# Side-chain choices in a nanobody against ApaG

The target is ApaG, a small bacterial protein, here from Pseudomonadota.

Target sequence: MAQPRFDCSVRVQYLEDRSEPPDGPYAFSYTVTVRNTGDIAAQLVARHWIVTDAQGQVEEVRGLAVVGHQPLLAPGESFEYTSWTMIATPFGRMRGTFFCMTEDAHAFEAPVPEFALVSPGQLH

Starting nanobody, 116 residues: QLQLVESGGGLVQAGGSLRLSCTASGSTYAMGWFRQGPGKEREFVAVIFVSDGGTYYVDSVKGRFTISRDNAKNTLYLQMNSLKSEDTAVYYCAALSLRYGTRLYWGKGTRVTVSS

Here is the predicted structure of the unmutated complex.
Amino acid sequence: MAQPRFDCSVRVQYLEDRSEPPDGPYAFSYTVTVRNTGDIAAQLVARHWIVTDAQGQVEEVRGLAVVGHQPLLAPGESFEYTSWTMIATPFGRMRGTFFCMTEDAHAFEAPVPEFALVSPGQLH
Amino acid sequence: QLQLVESGGGLVQAGGSLRLSCTASGSTYAMGWFRQGPGKEREFVAVIFVSDGGTYYVDSVKGRFTISRDNAKNTLYLQMNSLKSEDTAVYYCAALSLRYGTRLYWGKGTRVTVSS
């Protein structure tokens, strides 16, 4: 039996030039790497992001994956893209799910473990 | 104004442990630790969210450092185990106040020196 699996990792960067402290917004870029660690080729089809600020306000983003692409990844291949988000607080968190389809039409999900959105702020 | 007072820094041998504390003068909805090593930019270490207790760490400290909070005392902790020389830094407490908007408030820092 084929074992479909994508593993996801994320790097986050605070975007000072797009942020307006101390009242917000606070902007962050996130660079997602998706690696096919399974044994069958599969396509990224759609995404679901959940973005939560430090006050508990939640924004959900859904759409076709990603930057105009739905990449097909063979076993061992990776795809990397960068996007961005804004939150009202200097700290927040983000998590998500990619919806995927194997080349033989088996649907599966690839979770993105929750990661922090943290601005460095200024020392006083 | 939110006041943050850190303590617990000091000199420690590599492989040793320290616990840092930070007491906030008021209610917060997130607190965290940052550090600045010699000749380096300030970097994120760990954060805890008050609403659900969620914690997040920079990769270099995962498995060695534990952030926690005593809600009744408004006190943030950082348990640092298996310390390495690269952990040498001034450690800063940071917090978001429930009362005064969304800006970060900072402590004055506490120095941690890890000797070989």
């Amino acid at each position: 039996m084929a074992q479909p699996r994508f593993d996801c990792s994320v790097r986050v960067q605070y975007l000072e030039d797009r942020s307006e402290p101390p009242d917000g917004p606070y902007a962050f870029s996130y660079t997602v790497t998706v690696r096919n660690t399974g044994d069958i080729a599969a396509q990224l089809v759609a995404r679901h992001w959940i973005v939560t600020d430090a006050q508990g306000q939640v924004e959900e983003v859904r759409g076709l994956a990603v930057v105009g692409h739905q990449p097909l990844l063979a076993p061992g291949e990776s795809f990397e893209y960068t996007s961005w988000t804004m939150i009202a607080t200097p700290f927040g968190r983000m998590r998500g799910t990619f919806f995927c389809m194997t080349e033989d039409a088996h649907a599966f999900e690839a979770p993105v473990p929750e990661f922090a959105l943290v601005s460095p702020g200024q020392l006083h | 104004q939110l006041q943050l007072v850190e303590s617990g820094g000091g000199l420690v041998q590599a492989g040793g442990s320290l616990r840092l504390s930070c007491t906030a003068s008021g209610s917060t909805y997130a607190m965290g630790w940052f550090r600045q090593g010699p000749g380096k930019e300030r970097e994120f270490v760990a954060v805890i969210f008050v609403s659900d207790g969620g914690t997040y760490y920079v990769d270099s400290v995962k498995g060695r450092f534990t952030i926690s909070r005593d809600n009744a005392k408004n006190t943030l902790y950082l348990q640092m185990n298996s310390l390495k020389s690269e952990d040498t830094a001034v450690y800063y407490c940071a917090a978001l106040s429930l009362r005064y908007g969304t800006r970060l408030y900072w402590g004055k820092g506490t120095r941690v020196t890890v000797s070989s």

The site combines strand residues F91, G92, R93, F115, A116 and V118 with loops bearing P22, D23, A54, Q55, T89, P90, E114 and S119 to L123. Numbering is sequential along each chain and follows no antibody scheme.

All structures and binding outcomes here are computed, not measured. Each candidate is compared with the parent sequence, meaning the best design so far.

## CDR2 and the target strands

The binder bearing F49I is predicted to engage the target less tightly than the parent sequence does. Binder F49, in CDR2, lies against target A54, F91, G92 and R93. With isoleucine, no reliable placement of the binder emerges. A branched aliphatic side chain probably cannot cover the surface that the flat ring spans.

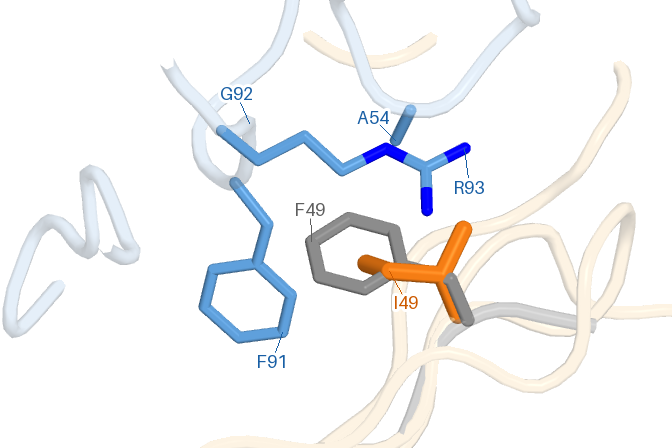
F49I on the parent's pose beside target A54, F91, G92 and R93, with the old side chain gray, the new one orange and target residues blue. The close-ups each come from a single predicted structure, whose polar contacts are dashed; the text counts only contacts that most of the models share.

When Y56H is applied, contact with the target should strengthen greatly. The tyrosine, just past CDR2, touches target R93, E114, F115 and A116 and hydrogen-bonds to E114. Histidine keeps all of this except the R93 contact, suggesting that a smaller side chain fits more comfortably. Y56H is carried forward.

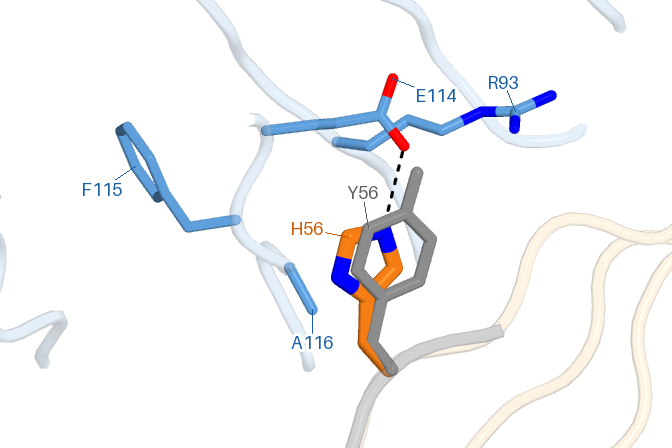
Y56H beside target R93, E114, F115 and A116.

## Around target F91 and A54

The computed verdict on L104W is strongly detrimental. Binder L104, in CDR3, rests on target P90 and F91, whereas the tryptophan candidate has no dependable bound structure. Both side chains are hydrophobic, so the bulk of the indole is the likely problem.

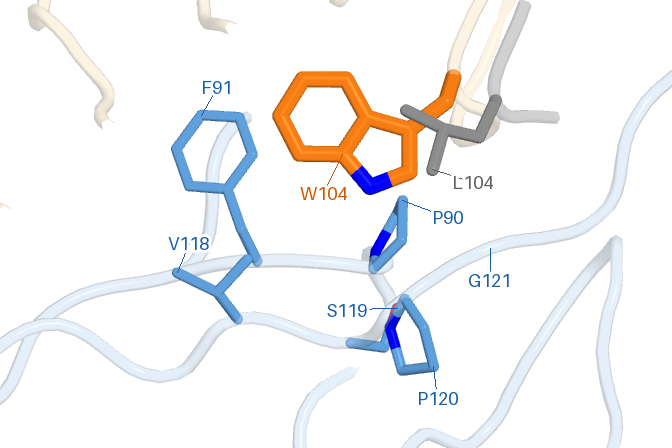
L104W beside target P90, F91 and V118 to G121.

When V47T is introduced, the modelled complex is much weaker. Binder V47, at the approach to CDR2, touches target F91, and with threonine the binding geometry becomes uncertain. Threonine has nearly the shape of valine but replaces a methyl with a hydroxyl, which is probably costly to bury against a phenyl ring.

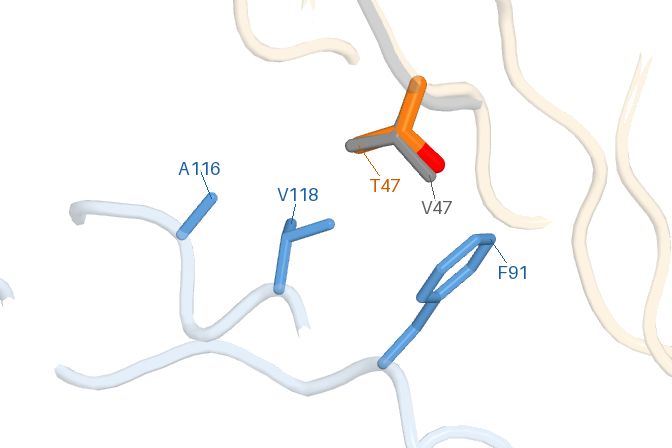
V47T beside target F91, A116 and V118.

The binder bearing A30S is expected to hold the target less tightly than the parent sequence. Binder A30, in CDR1, only grazes target A54 and F91, while serine contacts A54 and hydrogen-bonds to its backbone. Binder L96 shifts from target F91 to A54 and T89, and binder R103 gains a salt bridge to target D23. Meanwhile, binder Y29 loses its contact with target A54 and its bond to Q55. The new bonds apparently do not repay this rearrangement.

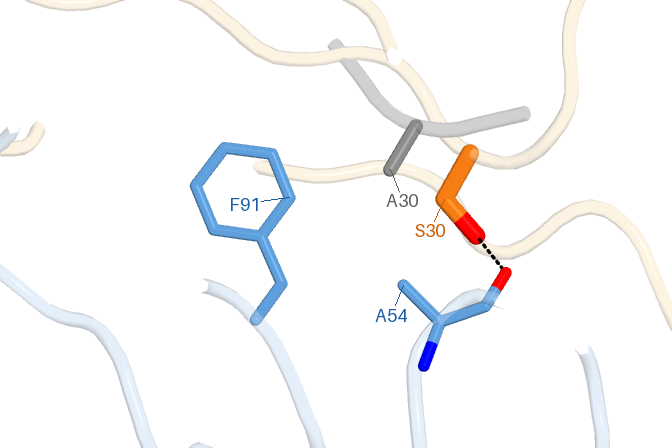
A30S beside target A54 and F91.

With F49V, binding should weaken sharply. The ring that reaches target A54 and F91 to R93 is gone, and no trustworthy arrangement replaces the old one. As with isoleucine, hydrophobicity alone seems insufficient here.

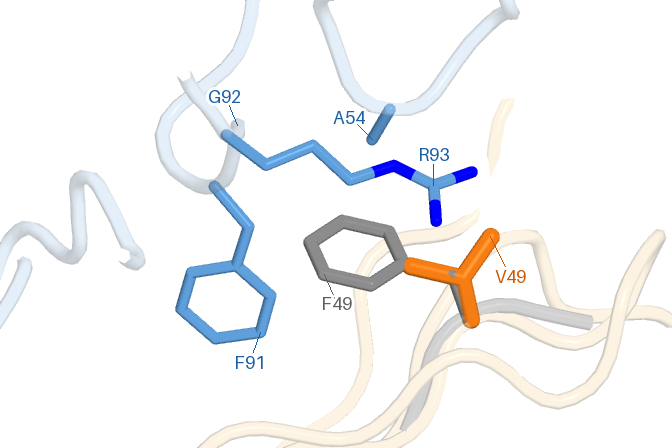
F49V on the parent's pose, beside target A54, F91, G92 and R93.

## The binder loops near target Q55

T102V is predicted to be detrimental. Binder T102, in CDR3, touches target T89 and hydrogen-bonds to the backbone of P22. Valine touches target T89 and Q55 but cannot make that bond, and binder Y29 also loses its bond to Q55. A hydroxyl seems useful where a polar partner is within reach.

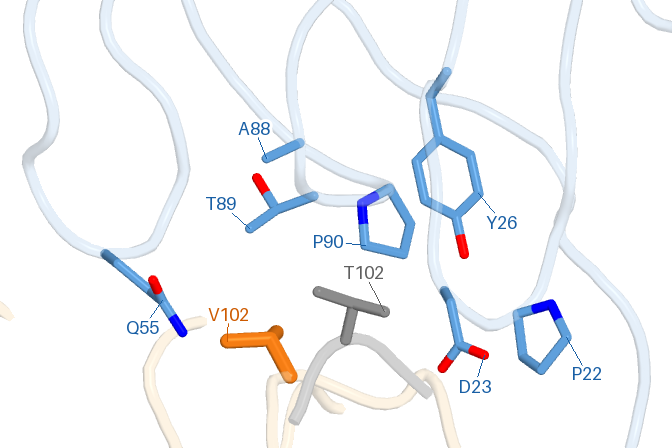
T102V among target P22, D23, Q55, T89 and their neighbours.

When Y29H is introduced, the computed complex is about as tight as before. Binder Y29, in CDR1, lies against target A54 and Q55 and hydrogen-bonds to Q55, while histidine merely brushes A54. Binder L98 gains contact with target Q55, and binder L96 trades target F91 for T89. Either these shifts compensate or the tyrosine contributes little. The parent sequence stays.

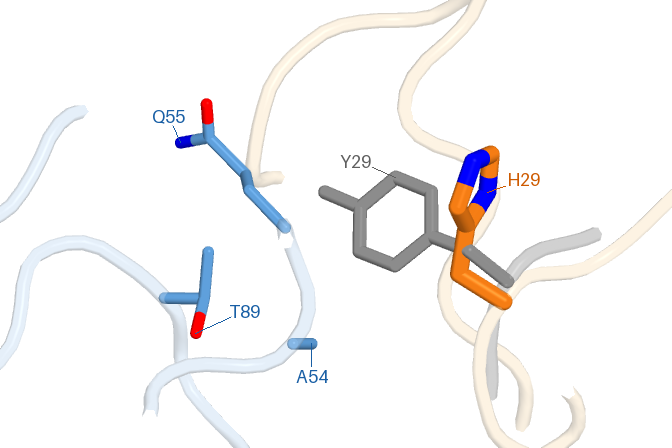
Y29H beside target A54, Q55 and T89.

The binder bearing Y29V is predicted to engage the target more tightly than the parent sequence. Valine gives up target Q55 but, unlike histidine, stays firmly against A54. Compact nonpolar packing may matter more here than the hydrogen bond. Y29V joins Y56H in the parent sequence.

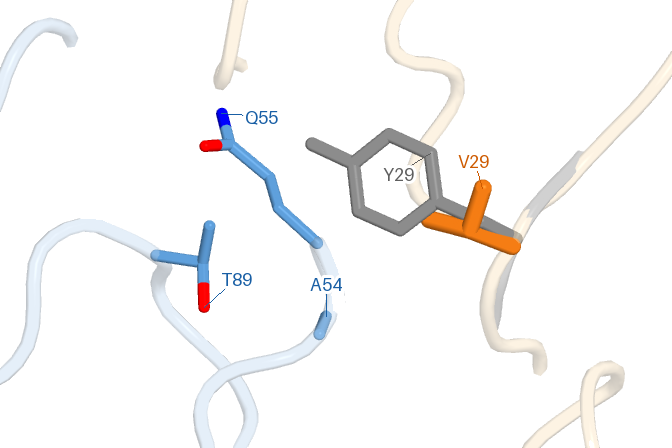
Y29V beside target A54, Q55 and T89.

## Around target R93 and E114 to A116

When D52G is applied, the interaction should weaken greatly. Binder D52, in CDR2, forms a salt bridge with target R93. Glycine scarcely reaches the arginine, and neighbouring binder S51 loses its own hydrogen bond to it. Lost charge or added loop flexibility could be responsible.

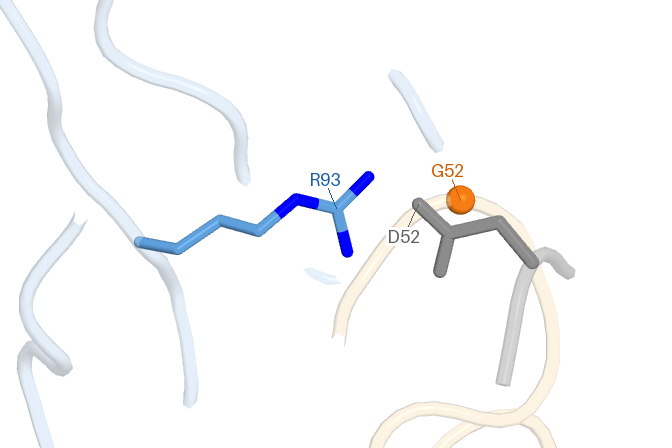
D52G beside target R93.

The modelled effect of D52S is also strongly detrimental. Serine hardly meets target R93, and again both the salt bridge and the bond from binder S51 disappear. Since serine is polar and less flexible than glycine, the two candidates together point to the missing carboxylate.

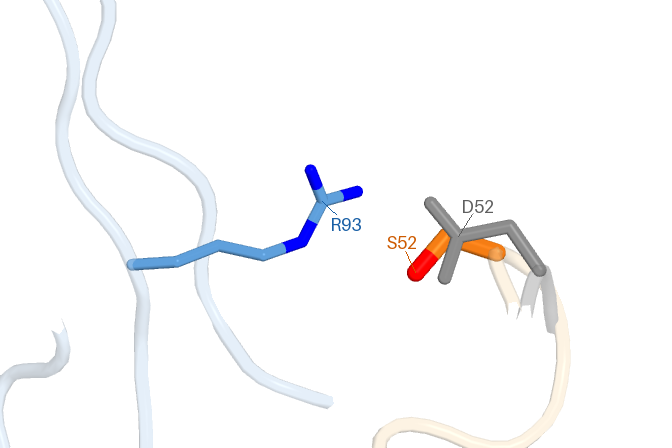
D52S beside target R93.

With H56W, the predicted complex is far weaker. Tryptophan still covers target E114, F115 and A116 but loses the hydrogen bond to E114. Contacts also change across the interface: binder T102 moves its bond from the backbone of target P22 to that of D23 and touches A88. The backbone of binder G101 bonds to target Q55, and binder W106 leaves target P120. The large ring may be nudging the whole nanobody.

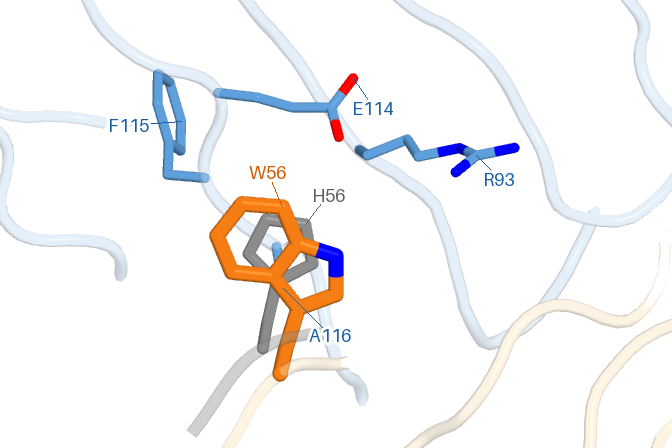
H56W beside target R93, E114, F115 and A116.

The binder bearing H56L is expected to bind more tightly than the parent sequence. Leucine likewise covers target E114, F115 and A116 without the hydrogen bond, so that bond appears dispensable. Binder F44 gains target A116, while binder F34 loses target P120 and binder S51 loses its bond to target R93. Across the four residues compared at position 56, moderate size seems to fit best, with a nonpolar surface perhaps helping further. Leucine replaces histidine in the parent sequence.

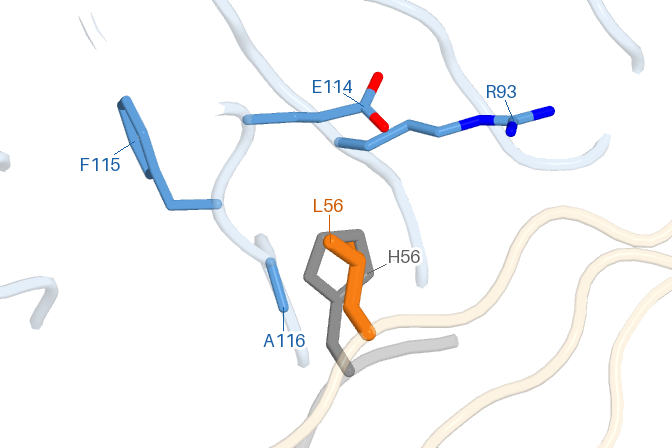
H56L beside target R93, E114, F115 and A116.

When F49Q is applied, affinity should fall steeply. Where phenylalanine covers target A54 and F91 to R93, glutamine yields no convincing bound model. Its flexible, polar side chain is presumably a poor substitute for a rigid nonpolar face.

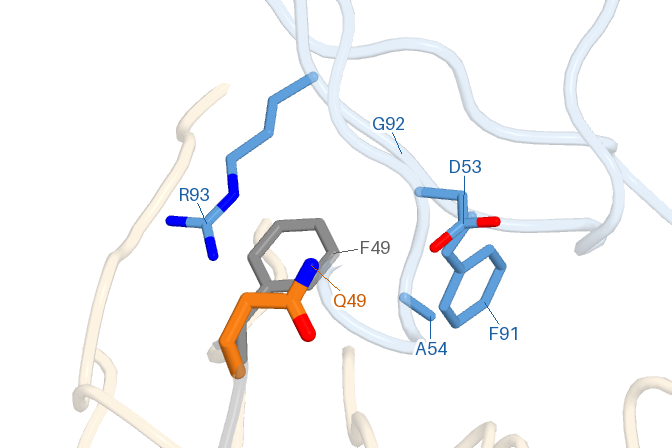
F49Q on the parent's pose, beside target D53, A54 and F91 to R93.

## CDR3 and target P22 and D23

The computed verdict on L98K is beneficial. Binder L98, in CDR3, only skims target Q55, and lysine makes no lasting contact, so direct contacts do not explain the gain. The effect may be indirect: binder R103 gains a salt bridge with target D23, and binder T102 switches its hydrogen bond from target P22 to Q55. L98K is carried forward.

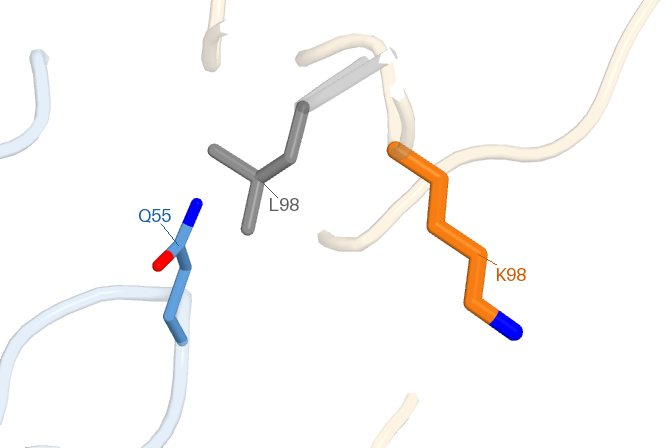
L98K beside target Q55.

When R103D is introduced, the modelled complex is weaker. Binder R103 lies against target P22, bonds to its backbone and pairs with D23. Aspartate barely reaches P22, and binder T102 moves its bond from target Q55 back to P22. The shorter side chain forfeits the salt bridge, and its negative charge may repel target D23.

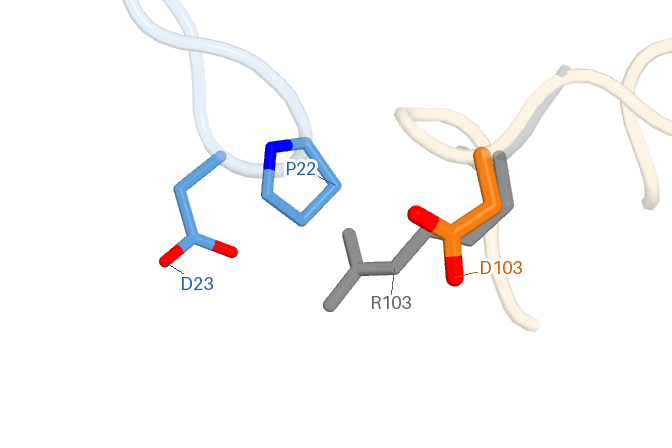
R103D beside target P22 and D23.

## Between target A54 and G92

The binder bearing F49E is predicted to engage the target far less tightly than the parent sequence. The ring's packing against target A54 and F91 to R93 gives way to a complex that cannot be placed reliably. Although target R93 offers a positive charge nearby, losing the ring and burying a carboxylate probably cost more than any pairing could return.

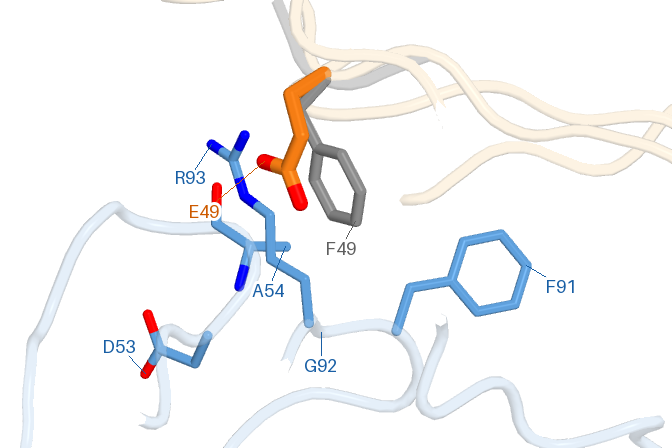
F49E on the parent's pose, beside target D53, A54 and F91 to R93.

## The whole interface

The best design carries Y29V+Y56L+L98K relative to the start. It is predicted to bind far better, and its interface is modelled with confidence.

Final sequence: QLQLVESGGGLVQAGGSLRLSCTASGSTVAMGWFRQGPGKEREFVAVIFVSDGGTLYVDSVKGRFTISRDNAKNTLYLQMNSLKSEDTAVYYCAALSKRYGTRLYWGKGTRVTVSS

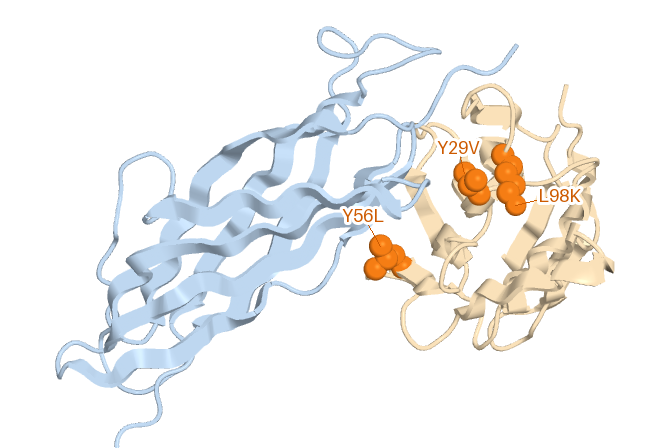
The final complex, with the target pale blue, the binder pale orange and the side chains changed by Y29V+Y56L+L98K as orange spheres.

The predictions favor a hydrophobic core around target F91, built from binder F34, V47, F49, A94, L96 and L104. Position 49 prefers phenylalanine to every replacement tried, 47 a nonpolar side chain, and 104 leucine over a bulky indole. Binder F44 and W106 extend the packing along the target's C-terminal stretch, though neither is varied here.

Around this core, the predictions favor complementary charges, with binder D52 facing target R93 and binder R103 facing target D23, along with a hydroxyl at binder position 102. Compact aliphatic side chains do best at 29 and 56, and lysine is preferred to leucine at 98. The changes to avoid are large rings at 56 or 104, polar groups at 30, 47 or 49, and the loss of either salt bridge.